Interviewer: The target is an EthD domain-containing protein from Asterophora parasitica.

Target sequence: MSTEGRTDRVRLLYFLKRNPKISKEEFAHHWINIATPIYTSLDIVKRNNITAQLTVSNDNVVGAHASGFPSSDWDGVATIEGPSFEKIFESLLSDEYKSLVGIEMPKFLDPSKSQILPLNVIAVAE

Starting antibody Fv: VH: QVQLVQSGGGVVQPGRSLKLSCLASGYNIEYYPANWVKQRPGRGLEWIGRIIPILNKTHYNQDFKDRFTISRDKSKNTLYLQMNSLRPEDTAVYYCARNQWFYIADWGQGTLVTVSS VL: DIQMTQSPSTLSASVGDRVTITCKASENVYNYLSWYQQKPGKAPKLLIYGIDMLHTGVPSRFSGSGSGTDFTLTISSLQPDDFATYYCGQSLEDPVTFGQGTKVEVK

Designer: Every structure and binding effect here comes from computation rather than measurement.

Interviewer: Numbering each chain sequentially, what do heavy-chain N28->D and light-chain M53->E do?

Designer: The score is about level, so the starting design remains the template. Heavy-chain position 28 makes no steady contact either way. Light-chain M53 rests against target N19 and D110, whereas glutamate hydrogen-bonds to N19 and forms a salt bridge with K21. Small losses elsewhere may offset that pairing.

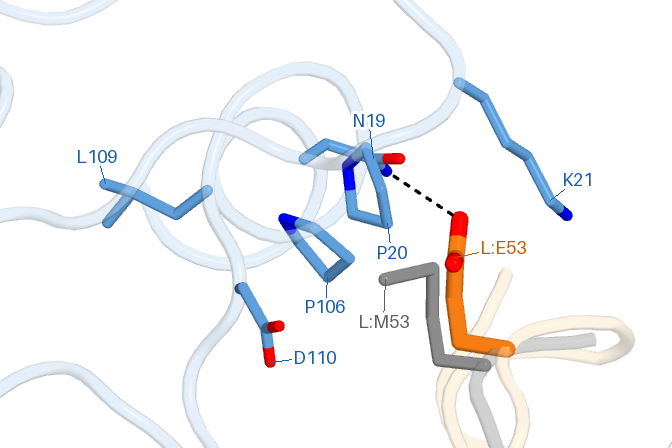
Light-chain M53->E near target N19, K21 and D110, with the old side chain gray, the new one orange and target residues blue. Dashes in these pictures mark polar contacts in a single prediction; the text goes by what most predictions agree on, which may be fewer bonds.

Interviewer: What about heavy-chain I54->M and Q100->L?

Designer: This pair is superior by the score and becomes the template. Methionine keeps isoleucine's contacts with target F85, E86 and F89. Leucine reaches target P111 as well as S112, which glutamine already touches, and heavy-chain I52 now meets target L93. Extra nonpolar contact plausibly helps, though neither substitution is tested alone.

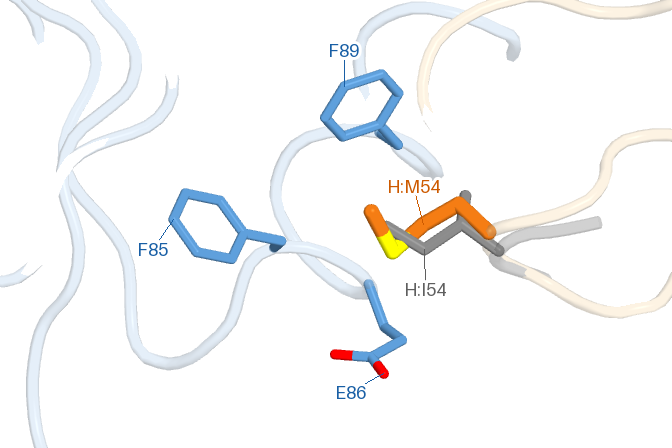
Heavy-chain I54->M beside target F85, E86 and F89.

Interviewer: How do heavy-chain Y31->F and light-chain D52->N fare?

Designer: They make little difference to the score, and the template stands. Phenylalanine covers target F89, I116 and P118 just as tyrosine does, suggesting that the ring matters more than the hydroxyl. Asparagine gives up the salt bridge to target K21 but retains the backbone hydrogen bond.

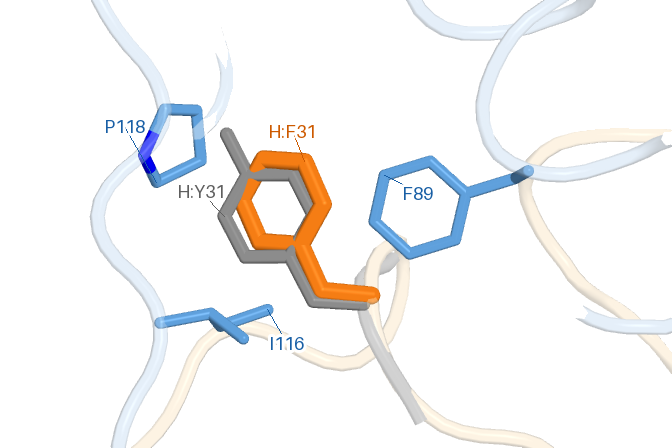
Heavy-chain Y31->F beside target F89, I116 and P118.

Interviewer: And heavy-chain L100->T with F102->I?

Designer: That design is far inferior by the score and is dropped. No reliable binding arrangement is predicted, so the new contacts are unknown. In the template, leucine lies against target P111 and S112, and phenylalanine against L93, Y97 and K98. Shorter, beta-branched replacements may fill those spaces poorly.

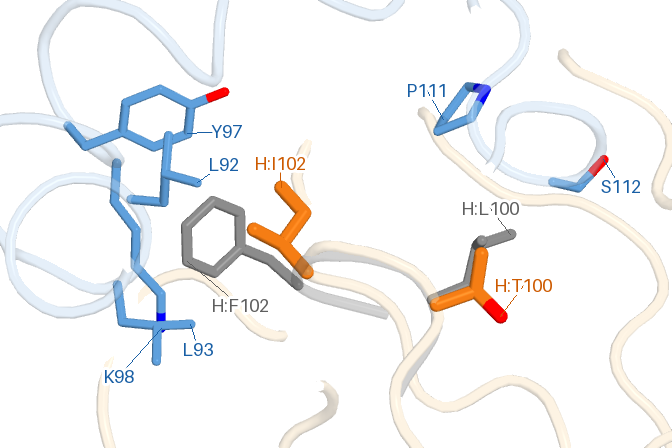
Heavy-chain L100->T and F102->I with target L93, Y97, K98, P111 and S112.

Interviewer: What happens when light-chain M53->E is paired with light-chain H55->Y?

Designer: The result is superior by the score, and both enter the template. Glutamate again trades methionine's contacts for a hydrogen bond to target N19 and a salt bridge with K21. Tyrosine settles against target S112, which histidine only grazes. Since the glutamate brings no net gain in the first trial, tyrosine may be the larger contributor, but the background differs too.

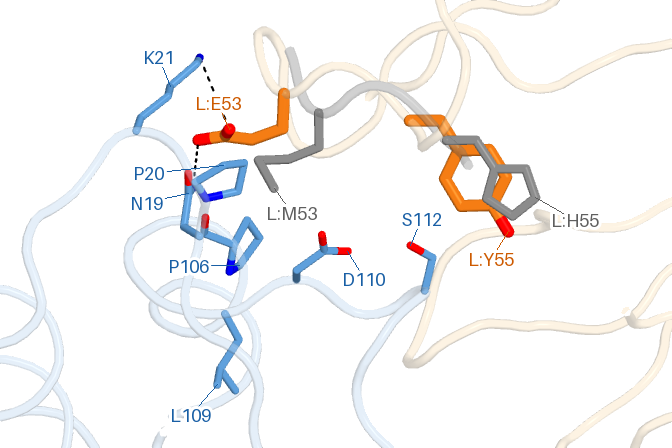
Light-chain M53->E and H55->Y near target N19, K21, D110 and S112.

Interviewer: What comes of heavy-chain Y103->P and light-chain N31->D?

Designer: By the score they are far inferior, so neither stays. The antibody sits differently, and neither new residue holds a steady contact. Gone are tyrosine's contact with target P106 and asparagine's hydrogen bond to the backbone of target I103. Proline may distort the loop, and aspartate lacks the amide's hydrogen-bond donor.

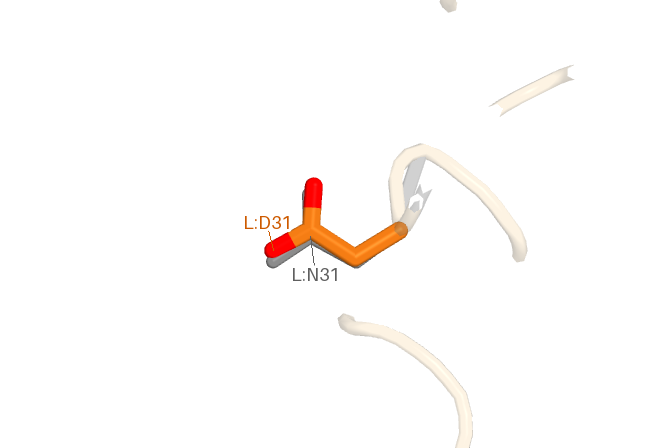
Light-chain N31->D, with the old binder laid onto the new pose and no target residue close enough to draw.

Interviewer: How about heavy-chain L100->W and F102->E?

Designer: These are far inferior by the score and are discarded. The prediction offers no dependable complex. Tryptophan might crowd leucine's place at target P111 and S112, while glutamate would put a charge where phenylalanine meets target L93 and Y97, despite K98 nearby.

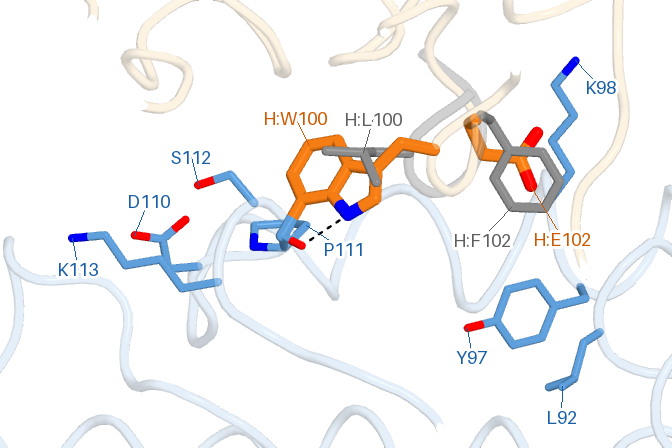
Heavy-chain L100->W and F102->E with target Y97, K98, P111 and S112.

Interviewer: Where do light-chain Y55->S and T56->I lead?

Designer: To a design far inferior by the score, leaving the template unchanged. Both original residues lean on target S112. Serine makes no steady contact, and isoleucine touches target K113 instead. Uncovering S112 is a plausible cause, consistent with the earlier gain when tyrosine arrives.

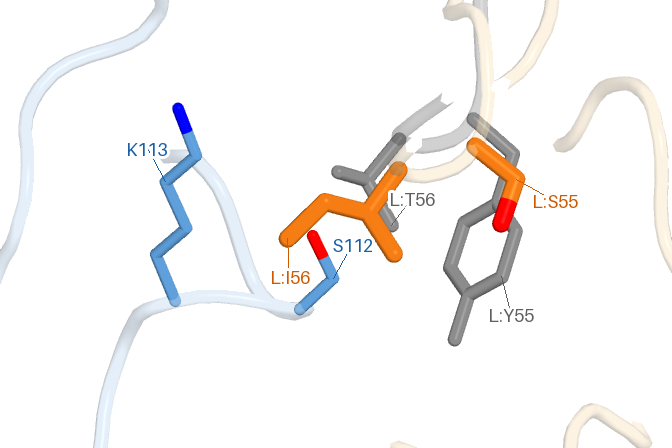
Light-chain Y55->S and T56->I near target S112 and K113.

Interviewer: What is the effect of heavy-chain F102->M and Y103->H?

Designer: The score rates them far inferior, and they are set aside. Methionine only brushes target K98, losing phenylalanine's contacts with L93 and Y97, and histidine loses tyrosine's contact with target P106. The antibody shifts, and heavy-chain M54 leaves target F85. The two original rings may help seat the whole interface.

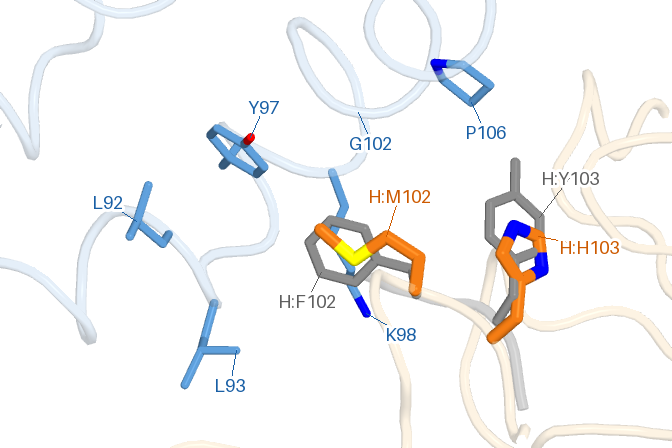
Heavy-chain F102->M and Y103->H near target L93, Y97, K98 and P106.

Interviewer: And heavy-chain F102->L with light-chain S91->A?

Designer: Far inferior by the score, so the template holds. Leucine keeps target K98 but misses L93 and Y97. Alanine scarcely reaches K98, and the backbone hydrogen bond seen with serine disappears. Either loss could matter, but hydrophobicity alone seems insufficient at heavy-chain position 102.

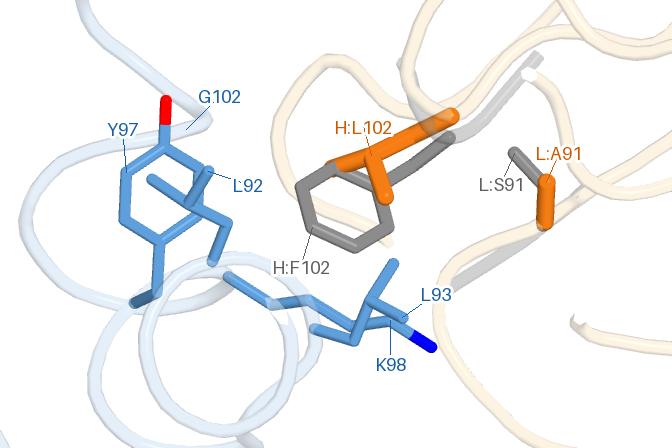
Heavy-chain F102->L and light-chain S91->A near target L93, Y97 and K98.

Interviewer: What do heavy-chain W101->M and light-chain Y30->K give?

Designer: A new template, superior by the score. Methionine retains target M105, P106 and P111, while giving up tryptophan's contacts with L109 and D110 and its hydrogen bond to Y14. Light-chain position 30 stays at the fringe, with lysine skimming target S99 and I103, and light-chain E53 gains target P106. The contacts do not readily explain the improvement; a flexible side chain may simply fit with less strain.

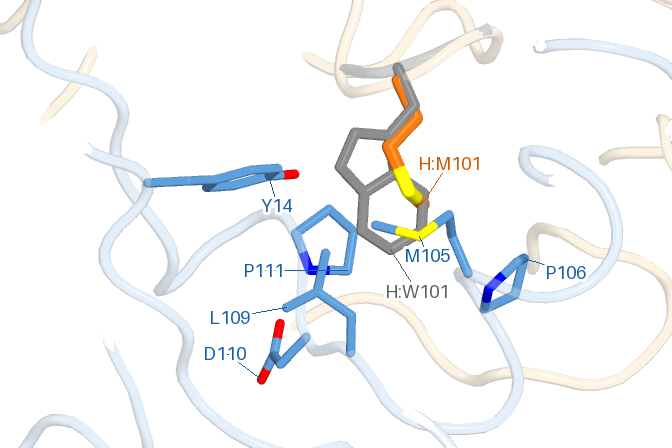
Heavy-chain W101->M among target Y14, M105, P106, L109, D110 and P111.

Interviewer: How do light-chain N31->M and D52->L compare?

Designer: They score about the same and are not carried forward. Methionine keeps asparagine's contact with target I103 without the backbone hydrogen bond, so that bond looks dispensable. Light-chain position 52 now hardly reaches target K21 with either side chain.

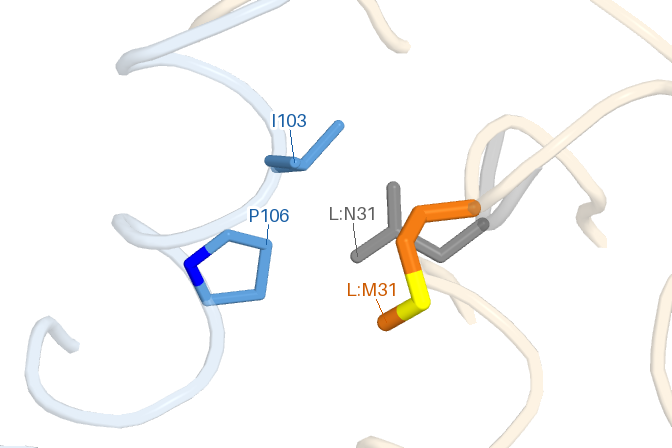
Light-chain N31->M near target I103 and P106.

Interviewer: What about heavy-chain M101->A and light-chain Y49->D?

Designer: This trial is far inferior by the score, and neither substitution is kept. The complex cannot be modelled with confidence. Methionine and the framework tyrosine both cover target P106 and P111, so alanine and aspartate presumably strip nonpolar surface from the same patch.

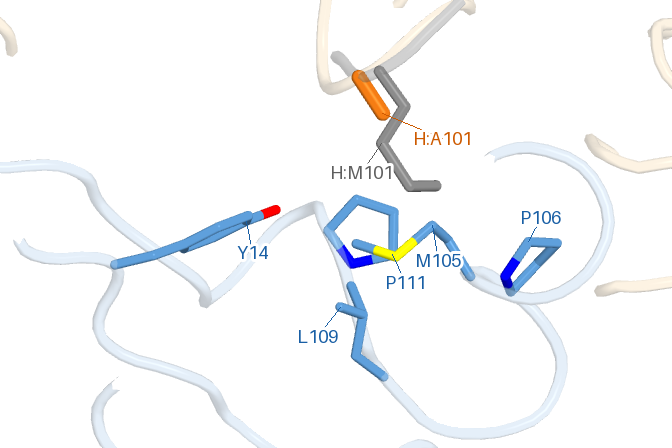
Heavy-chain M101->A near target M105, P106 and P111.

Interviewer: And heavy-chain L100->S with light-chain T56->P?

Designer: The pair comes out far inferior by the score, and the template remains. Serine swaps leucine's packing against target P111 and S112 for a hydrogen bond to the P111 backbone. Proline preserves threonine's contact with S112, but heavy-chain F102 loses target L93. The new bond probably cannot repay the lost packing, although proline's rigidity may also cost something.

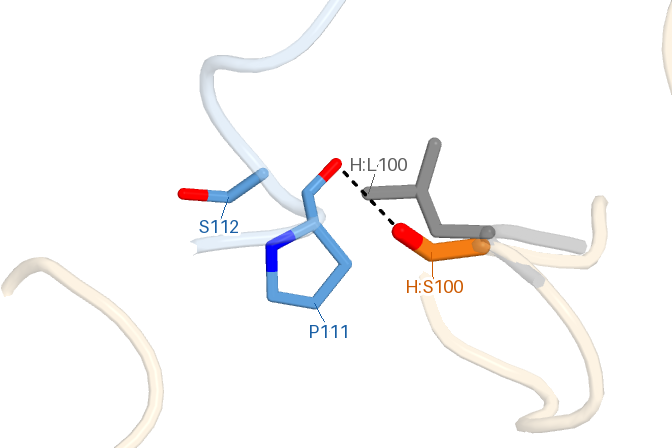
Heavy-chain L100->S beside target P111 and S112.

Interviewer: What follows from heavy-chain F102->V and light-chain L92->S?

Designer: They are inferior by the score and are not adopted. Valine touches only target K98, without phenylalanine's reach to L93 and Y97. Serine keeps leucine's backbone hydrogen bond to K98, so the missing ring is the likelier cause.

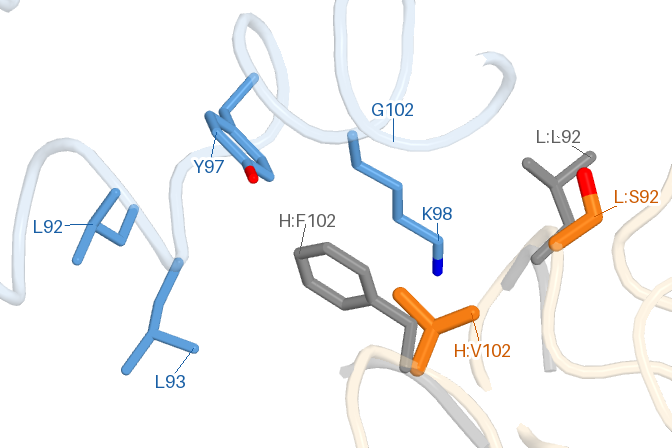
Heavy-chain F102->V and light-chain L92->S near target L93, Y97 and K98.

Interviewer: Which design is best overall?

Designer: The current template, far superior to the start by the score and with a confidently predicted interface. It carries heavy-chain I54->M, Q100->L and W101->M, plus light-chain Y30->K, M53->E and H55->Y.

Its sequence is: VH: QVQLVQSGGGVVQPGRSLKLSCLASGYNIEYYPANWVKQRPGRGLEWIGRIIPMLNKTHYNQDFKDRFTISRDKSKNTLYLQMNSLRPEDTAVYYCARNLMFYIADWGQGTLVTVSS VL: DIQMTQSPSTLSASVGDRVTITCKASENVKNYLSWYQQKPGKAPKLLIYGIDELYTGVPSRFSGSGSGTDFTLTISSLQPDDFATYYCGQSLEDPVTFGQGTKVEVK

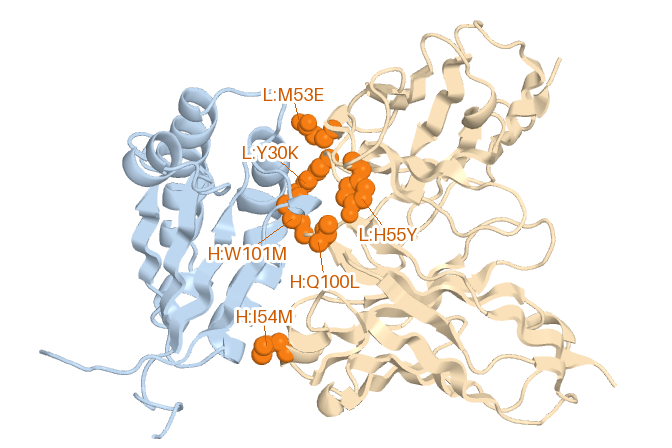
The whole final complex, with the target pale blue, the binder pale orange and side chains that differ from the start as orange spheres.

Interviewer: What does this target want from a binder?

Designer: The predictions favor a largely nonpolar heavy-chain CDR3: leucine at 100 against target P111 and S112, methionine at 101 against M105, P106 and P111, phenylalanine at 102 against L93, Y97 and K98, and tyrosine at 103 against P106. Heavy-chain M54 and a ring at heavy-chain 31 cover the patch around target F89.

In the light chain, they favor tyrosines at 49, over the target prolines, and at 55, against target S112. Light-chain Y32, S91 and L92 hydrogen-bond to target K98, and light-chain E53 complements target N19 and K21. Light-chain positions 31 and 52 tolerate some change.

They disfavor replacing heavy-chain F102, since every design that does so is inferior, and putting small or charged residues on the nonpolar patches. Because substitutions always come in pairs, these preferences for individual positions remain inferences.